# Substitutions in a minibinder against an HRDC domain-containing protein

The target is an HRDC domain-containing protein from the Bacteroidota/Chlorobiota group.

Target sequence: MKIKVFHIRLSKEYSESDQEIINDFLKTVIVKKTTQKLISGQTNFWSILVLYDDNNNNNTKSSSGKISYEIDTELSEVERNTFETLKLWRKDKAEQLNVPSFMICHNTELITIAKEKPQKIDDLLKIKGFGEQKTVRFGDDIIALLNSIL

Starting binder: SKSIAELMRELKAAMYGRNPRAFRNYVYMMVRDHGLGEDDIIRLTKEYVPDYDPDDDRFFRRLVREIRRELQ

Backbone model:
């Protein structure tokens, strides 16, 4: 049983990003209880206390510690649409560079992107098959494409 | 000349090393030095690319045909 405290600032500038931080954390643990209190002062914010256990399952980590999904992984309708859109991007990029599509990205890498929904370039480094070089080459394209789908 | 096994290891490295010229050169050597055809190159590549996309067959067939024309 572990405890973590989050703050969600109420200003327009920070509220959405503060919520995303706690939402992302909640996906990685088994929540036992939450308690919240509004703190009022010079800056107003929610103080949120989360009681949790570690989730020992499975973002399906590879032996390298990076995130990976199997090719037969079940995809939601949204995830499948994202994956199919990424495949079209990969095809266009492969034709531009005159290489096979797998020299751009493997299907397992695109599936992992569709499921993890990276929001910034550095998030790609957590994905198996994405080192610094591939992230520099393709990261801007991938993040822009993912943002355009929303 | 390099064996097919050595060429496939170098081809795999070129695929992950992001070098299109090295990639094409190793395929060229497989065709030139070992007489491999379109189907041979595709089959060997599938052994090293576990999630191979069938749409890439077109790329390899075009590449091998270009190489054979150059060798004649």
């Amino acid at each position: 049983m572990k405890i973590k405290v989050f703050h969600i600032r109420l200003s327009k500038e920070y509220s959405e990003s503060d919520q995303e931080i706690i939402n992302d954390f909640l996906k990685t643990v088994i929540v036992k209880k939450t308690t919240q209190k509004l703190i009022s002062g010079q800056t107003n914010f929610w103080s949120i206390l989360v009681l949790y256990d570690d989730n020992n399952n499975n973002n399906t980590k590879s032996s390298s510690g990076k995130i990976s999904y199997e090719i037969d992984t079940e995809l939601s309708e949204v995830e499948r649409n994202t994956f199919e859109t990424l495949k079209l991007w990969r095809k266009d990029k492969a034709e531009q560079l005159n290489v096979p599509s797998f020299m751009i990205c493997h299907n397992t890498e695109l599936i992992t992107i569709a499921k993890e929904k990276p929001q910034k370039i550095d998030d790609l480094l957590k994905i198996k098959g994405f080192g610094e070089q591939k992230t520099v080459r393709f990261g801007d394209d991938i993040i822009a494409l993912l943002n355009s789908i929303l | 000349s390099k064996s097919i096994a050595e060429l496939m290891r170098e081809l795999k490295a070129a695929m992950y090393g992001r070098n299109p010229r090295a990639f094409r050169n190793y395929v060229y050597m497989m065709v030139r030095d070992h007489g491999l055809g379109e189907d041979d190159i595709i089959r060997l590549t599938k052994e090293y690319v576990p999630d191979y996309d069938p749409d890439d067959d077109r790329f390899f067939r075009r590449l091998v045909r270009e190489i054979r024309r150059e060798l004649q």

All structures and changes in binding described here are computational predictions, not experimental observations.

## M15I

Met15, in the binder's first helix, rests against the target's Phe102 and Met103. What does isoleucine do in its place?

The design ranks higher and becomes the incumbent, the best so far and the basis for further substitutions. Ile15 keeps target Phe102 but leaves Met103, while binder Phe23 moves from target Pro100 to Phe102. A shorter, less flexible side chain may fit this hydrophobic surface more easily.

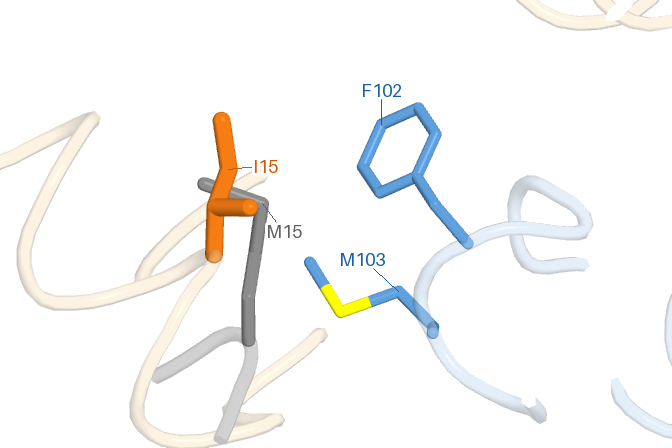
M15I, with the old side chain in gray, the new one in orange, and target Phe102 and Met103 in blue. In every panel, a dashed line is a polar contact in that particular model; only those that persist from model to model count as bonds in the text.

## R18F

The binder's loop residue Arg18 touches target Met103, hydrogen-bonds to His106 and forms a salt bridge with Glu109, while lying near the like charge of Lys134. How does phenylalanine compare?

Predicted binding is improved, and R18F is carried forward. Phe18 settles among target Leu97, Met103, Arg137 and Phe138. Burying a ring and removing the charge repulsion probably outweigh the lost polar bonds.

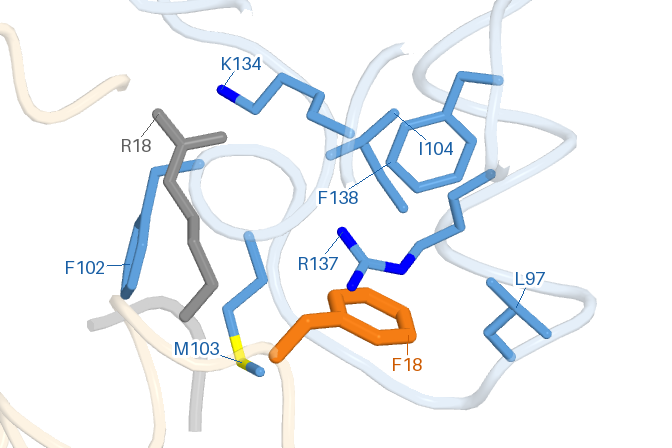
R18F among target Leu97, Met103, Lys134, Arg137 and Phe138.

## F23L+R24Q+F59V

Binder Phe23 contacts target Pro100 and Met103, binder Arg24 hydrogen-bonds to the backbone of target Asn98, and binder Phe59 covers target Asn98, Val99 and Pro100. What follows when they become leucine, glutamine and valine?

The design ranks about level with the incumbent, which stays. Leu23 keeps the same partners, Gln24 has no lasting contact, and Val59 retains target Val99 and Pro100. New interactions, including a hydrogen bond from binder Arg62 to target Asn98, may offset the losses.

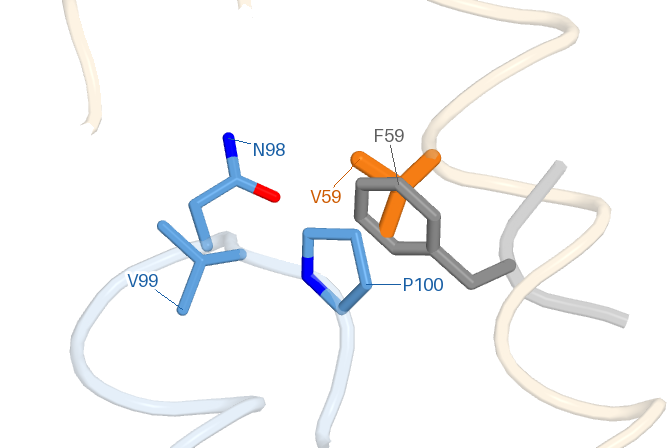
F59V beside target Asn98, Val99 and Pro100.

## D51V+D56E+F59I

Binder Asp51 hydrogen-bonds to the target backbone at Asn107 and Thr108. In the binder's fourth helix, Asp56 bonds to the side chain and backbone of target Ser101, and Phe59 lies over target Asn98 through Pro100. How do valine, glutamate and isoleucine fare here?

The combination is computed to be strongly unfavorable and is dropped. The binder cannot be placed reliably, so its new contacts are unknown. Disrupting the aspartates' hydrogen bonds is a plausible cause, but no single substitution can be blamed.

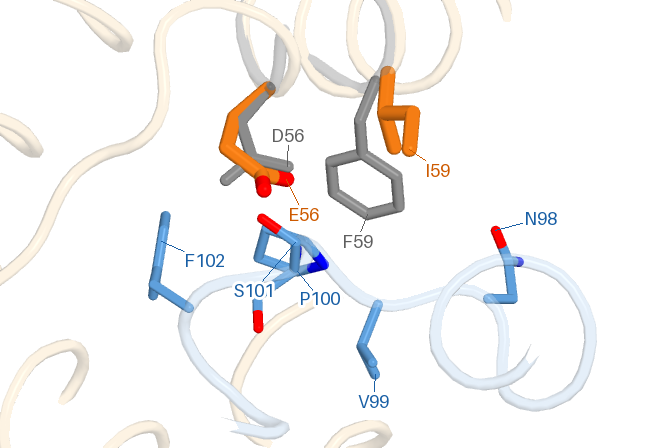
D56E and F59I, laid onto the incumbent's pose, beside target Asn98 through Phe102.

## I15A+D53E+D55E

Binder Ile15 touches target Phe102 and Met103, binder Asp53 forms a salt bridge with target Arg90, and binder Asp55 has no steady partner. What comes of trimming the first to alanine and lengthening both acids?

Together they are predicted to stabilize the complex, and all three enter the incumbent. Ala15 keeps both hydrophobic partners. Glu53 holds target Arg90 and adds a hydrogen bond to Asn107, while Glu55 lies against target Lys91. Longer reach by the acids or less bulk at position 15 could be responsible.

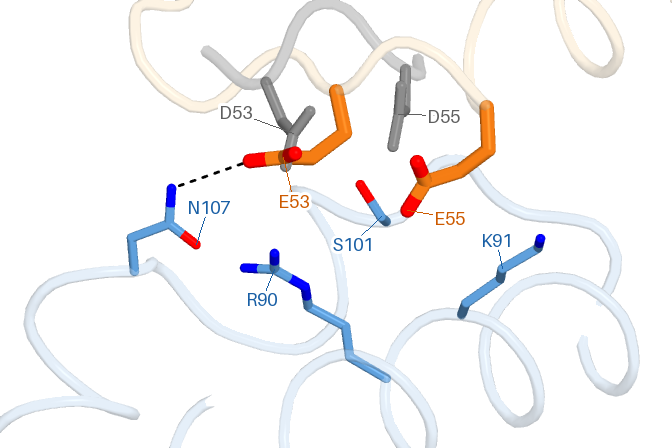
D53E and D55E with target Arg90, Lys91, Ser101 and Asn107.

## F18Y

Binder Phe18 now sits against target Leu97, Met103 and Arg137. Does adding a hydroxyl to its ring matter?

Predicted binding is essentially unchanged, and Phe18 stays. Tyr18 loses target Leu97 but keeps Met103 and Arg137, suggesting that the ring shared by both residues does most of the work.

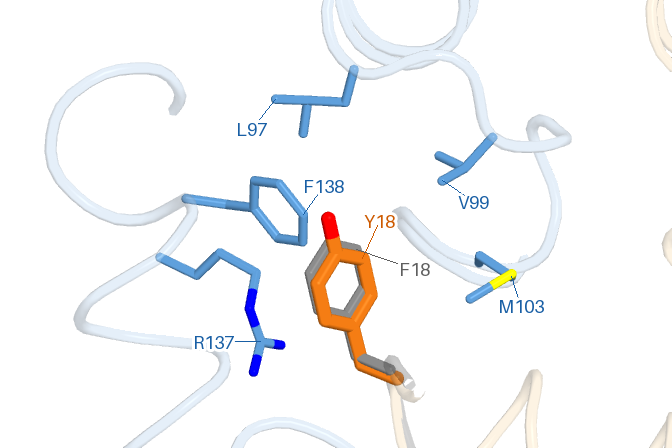
F18Y near target Leu97, Met103, Arg137 and Phe138.

## D56R

Binder Asp56 lies against target Pro100 and Phe102 while hydrogen-bonding to Ser101. What is the effect of arginine here?

The design ranks far lower, so Asp56 remains. Arg56 only grazes target Phe102, the Ser101 bonds disappear, and the binder shifts, taking its Ala15 off target Phe102 and Met103. A short carboxylate can accept hydrogen bonds from a backbone amide and a serine hydroxyl, a role that the long, hydrogen-donating arginine probably cannot fill.

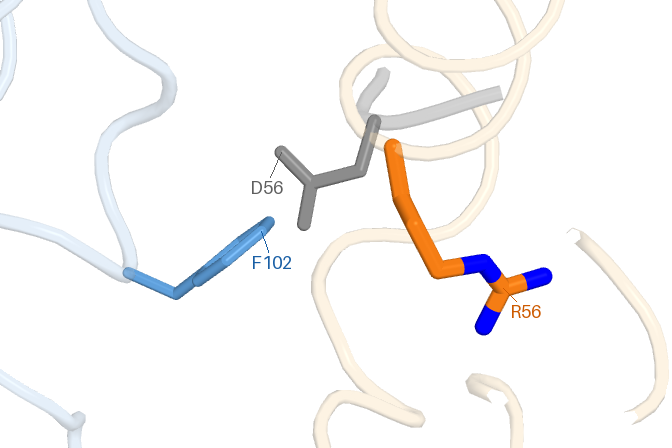
D56R beside target Phe102, with the old binder laid onto the new pose.

## F18Y+V49I+E55D

Binder Phe18 meets target Leu97, Met103 and Arg137, the binder's loop residue Val49 touches target Phe102, and binder Glu55 leans on target Lys91. How does a design with tyrosine, isoleucine and aspartate at these sites rank?

It ranks about the same and is not adopted. Tyr18 again gives up target Leu97, Ile49 still touches target Phe102, and Asp55 forms a salt bridge with target Lys91. Each substitution preserves its site's basic chemistry, which likely explains the tie.

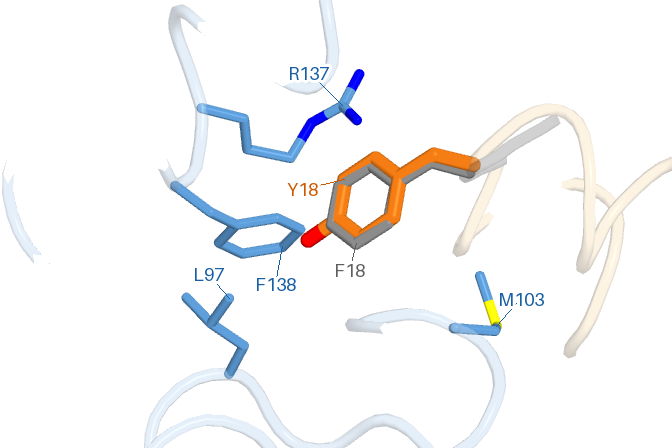
F18Y with target Leu97, Met103, Arg137 and Phe138.

## N19Y+P20V+F59V

Binder Asn19 only brushes target Met103. Next to it, Pro20 of the second helix contacts target Val99 and Met103, while binder Phe59 spans target Asn98 through Pro100. What happens with tyrosine at 19 and valine at the other two?

Predicted binding is sharply reduced, and the incumbent stands. In a shifted pose, Tyr19 gains hydrogen bonds to target Arg137 and the Met103 backbone, but Val20 scarcely reaches the target and Val59 keeps only target Val99. Binder Ala15 also leaves target Phe102 and Met103. The new bonds apparently cannot repay the lost hydrophobic fit.

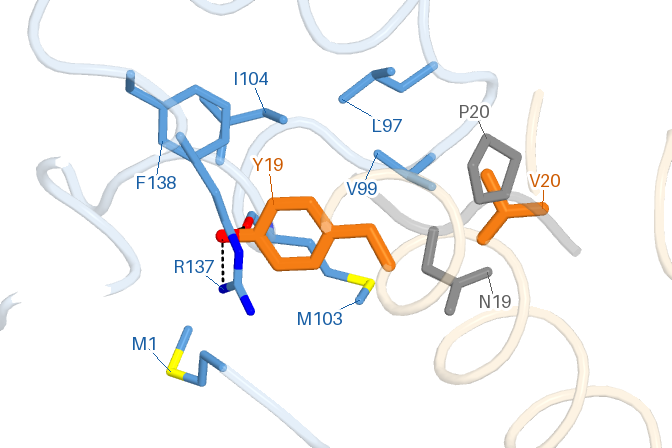
N19Y and P20V near target Leu97, Val99, Met103 and Arg137, with the old binder laid onto the new pose.

## F23Y+R24L+F59W

Binder Phe23 touches target Pro100, Phe102 and Met103, binder Arg24 bonds to the backbone of target Asn98, and binder Phe59 covers target Asn98 through Pro100. What results from enlarging both rings and placing leucine at 24?

The set is predicted to destabilize the complex greatly and is discarded. Tyr23 loses target Phe102, Leu24 meets target Gln36 and Trp46, and Trp59 keeps its predecessor's partners. The binder shifts, perhaps because of the bulkier rings or the lost arginine bond, though their effects cannot be separated.

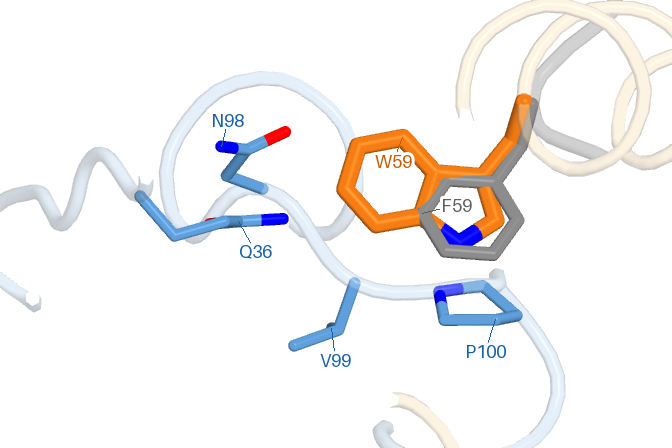
F59W near target Gln36, Asn98, Val99 and Pro100, with the old binder laid onto the new pose.

## D51H+Y52M+D56I

In the incumbent, Asp51 hydrogen-bonds to target His106, Tyr52 rests on target Phe102, and Asp56 bonds to target Ser101. How do histidine, methionine and isoleucine compare?

This design ranks lower and is set aside. His51 touches target Ile71 and bonds through its backbone to target Asn107, while Met52 makes no steady contact. Ile56 touches target Phe102, but its side chain cannot hydrogen-bond to Ser101. That loss may contribute, as with D56R, although the other substitutions could also matter.

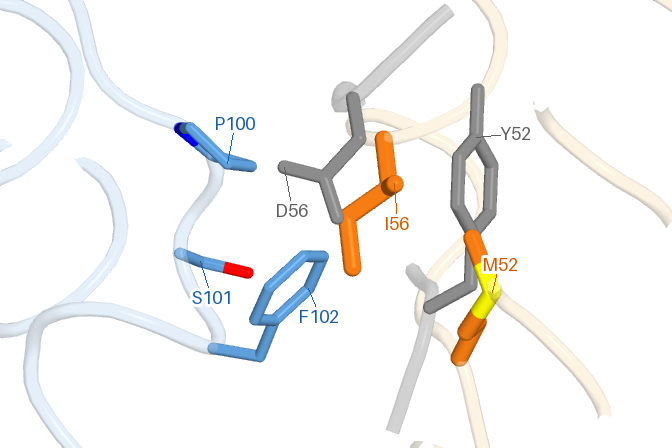
D56I and Y52M beside target Pro100, Ser101 and Phe102.

## F23H

From the binder's second helix, Phe23 reaches target Pro100, Phe102 and Met103. What changes with a histidine ring?

The substitution is computed to be highly unfavorable, and Phe23 is kept. His23 contacts target Val99 and Pro100 in a shifted pose, and binder Pro20 loses target Val99 and Met103. Since leucine is tolerated here in an earlier combination, histidine's polarity is a likelier problem than its smaller size.

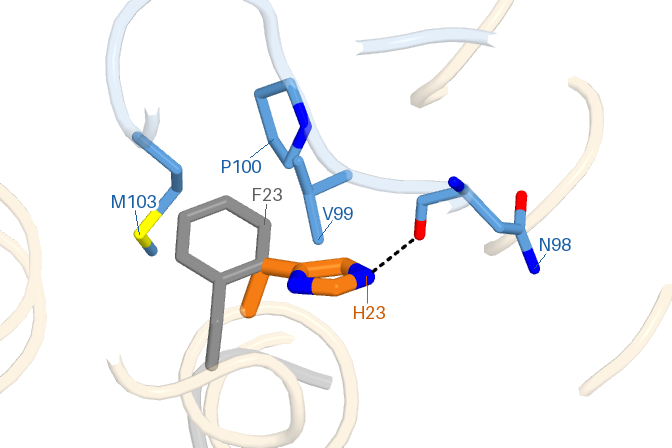
F23H near target Val99, Pro100 and Met103, with the old binder laid onto the new pose.

## Y16L

Tyr16, in the binder's first helix, lies against target His106. What does leucine do at this position?

The change is computed to be roughly neutral, so Tyr16 stays. Leu16 hardly reaches target His106, while binder Asp51 gains a hydrogen bond to target Asn107. The tyrosine contact seems either minor or readily compensated.

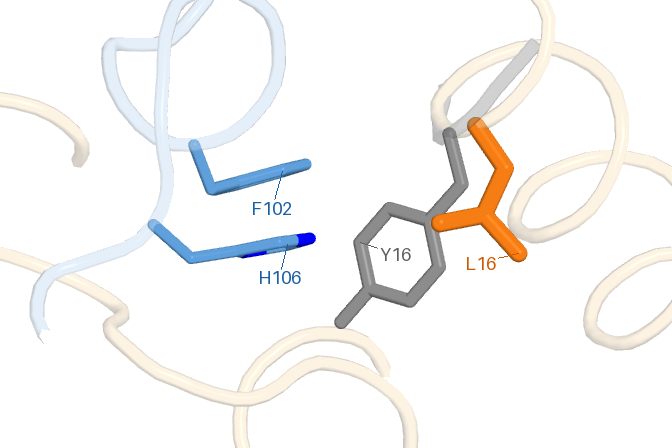
Y16L beside target Phe102 and His106.

## N19V

Asn19, in the loop before the binder's second helix, makes only glancing contact with target Met103. How does valine fare there?

Predicted binding is reduced, and Asn19 remains. Val19 has equally little contact, but the pose changes: binder Phe18 and Pro20 lose target Met103, and binder Phe23 loses target Phe102. The residue's own contacts do not explain the result. Asparagine may support a loop shape that branched valine disfavors.

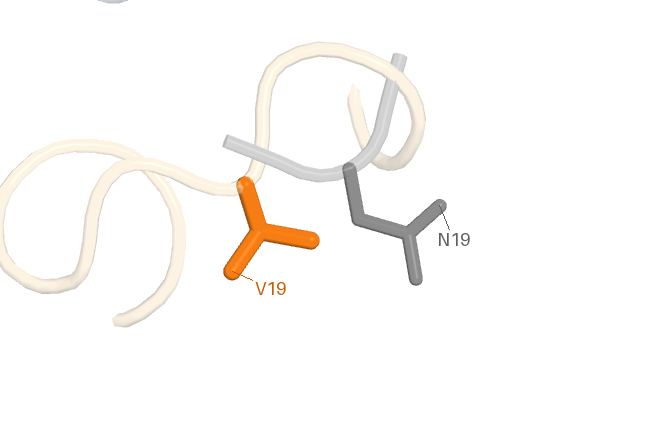
N19V, with no target residue close enough to be drawn.

## R58K

Arg58, in the binder's fourth helix, forms a salt bridge with target Glu95. Does it matter if lysine supplies the charge?

The two designs rank about equally, and the incumbent keeps Arg58. Lys58 makes only marginal contact with target Glu95, so the bridge probably contributes little, as is common for charge pairs exposed to water.

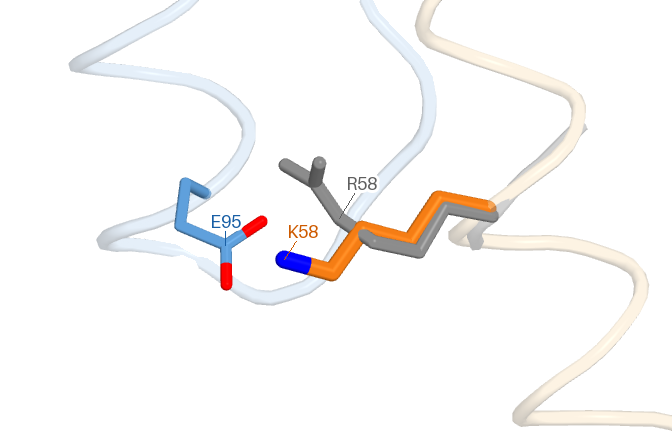
R58K beside target Glu95.

## F59S

Binder Phe59 lies across target Asn98, Val99 and Pro100. What is the result of substituting serine?

Serine is predicted to destabilize the complex severely and is not retained. Ser59 just skims target Pro100, and neighboring binder Phe60 loses target Phe102. A small polar side chain likely leaves this largely nonpolar stretch uncovered.

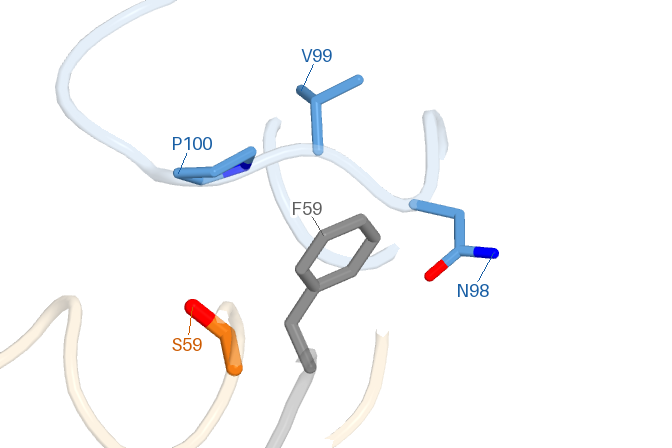
F59S with target Asn98, Val99 and Pro100.

## F59L

How does the design rank when binder Phe59, over the same target Asn98, Val99 and Pro100, becomes leucine?

It ranks lower, though by less than with serine, and Phe59 stays. Leu59 reaches the same target residues, but binder Phe23 loses target Phe102. A flat ring may cover this stretch more closely. Still, valine ties within F23L+R24Q+F59V, so the preference may depend on the surrounding residues.

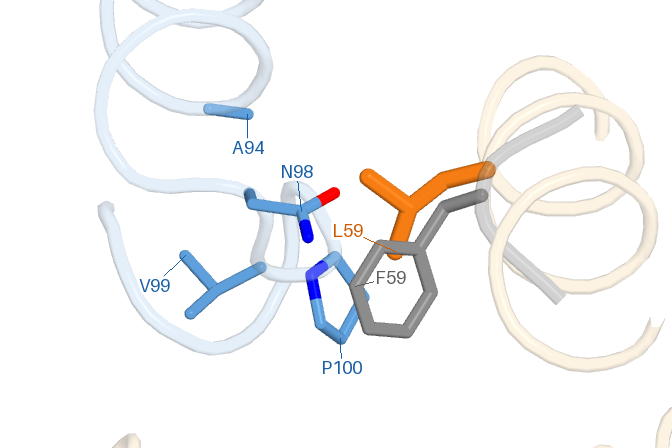
F59L near target Ala94, Asn98, Val99 and Pro100.

## A15Y+F18A+E53D

Binder Ala15 faces target Phe102 and Met103, binder Phe18 contacts target Leu97, Met103 and Arg137, and binder Glu53 engages target Arg90 and Asn107. What follows from tyrosine at 15, alanine at 18 and aspartate at 53?

The design ranks far below the incumbent, which is retained. No dependable arrangement of the complex emerges, so contacts offer no explanation. Crowding at position 15 and loss of the ring at 18 are both plausible causes.

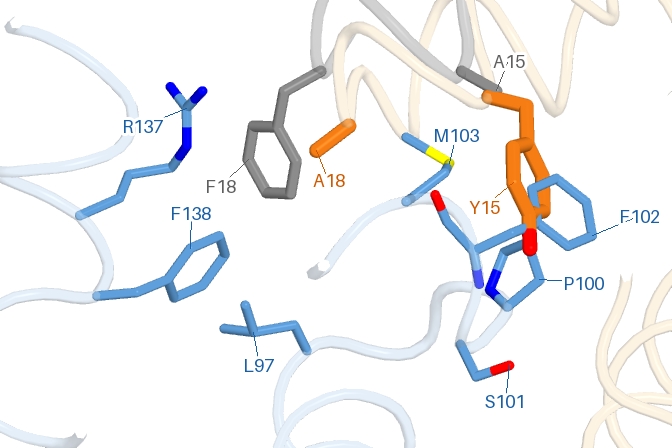
F18A and A15Y, laid onto the incumbent's pose, near target Leu97, Phe102, Met103 and Arg137.

## E53D

The binder's loop residue Glu53 forms a salt bridge with target Arg90 and a hydrogen bond with Asn107. What does shortening it to aspartate do on its own?

Predicted binding is about unchanged, and Glu53 stays. Asp53 makes both interactions, so either acid appears to serve. This suggests that the drop with A15Y+F18A+E53D comes mainly from the other two substitutions, and that D53E alone is unlikely to explain the gain with I15A+D53E+D55E.

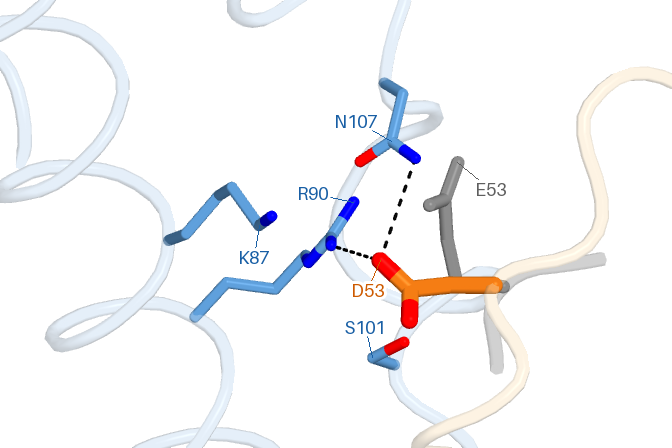
E53D near target Lys87, Arg90, Ser101 and Asn107, with the old binder laid onto the new pose.

## M15A+R18F+D53E+D55E

The best design overall carries these four substitutions relative to the start. It ranks far higher than the starting binder, and its interface is predicted with confidence.

Final binder: SKSIAELMRELKAAAYGFNPRAFRNYVYMMVRDHGLGEDDIIRLTKEYVPDYEPEDDRFFRRLVREIRRELQ

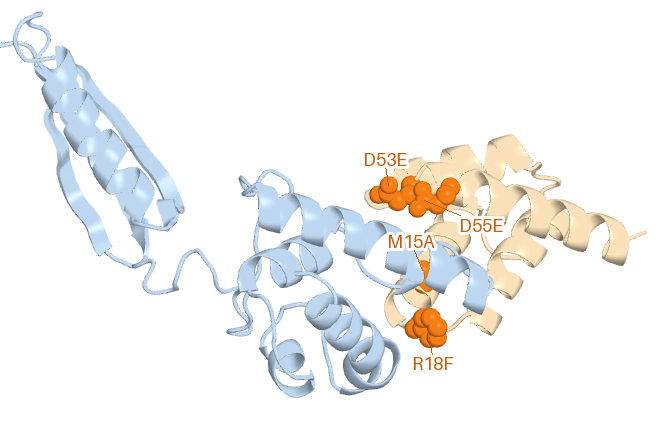
The whole final complex, with the target in pale blue, the binder in pale orange and the side chains that differ from the start as orange spheres.

## What this target wants from a binder

The predictions favor nonpolar cover for the target's stretch from Leu97 to Met103. On the binder, that means an aromatic ring at 18 against target Met103 and Arg137, a hydrophobic residue at 23 over target Pro100 and Met103, and preferably phenylalanine at 59 across target Asn98 through Pro100. Binder position 15 does well with a compact nonpolar residue, although alanine is never tested alone. Binder Thr45, Val49, Tyr52 and Phe60 also surround target Phe102.

Among polar contacts, the predictions most clearly favor binder Asp56, hydrogen-bonded to target Ser101. Either acid appears acceptable at binder positions 53 and 55, facing target Arg90 and Lys91, and the binder tolerates leucine at 16 and lysine at 58.

The changes to avoid in the binder, by these predictions, are arginine at 56, histidine at 23 and serine at 59, with leucine at 59 and valine at 19 less costly. Keeping Asn19 and Pro20 looks prudent, since each design that alters this pair shifts the pose and ranks lower.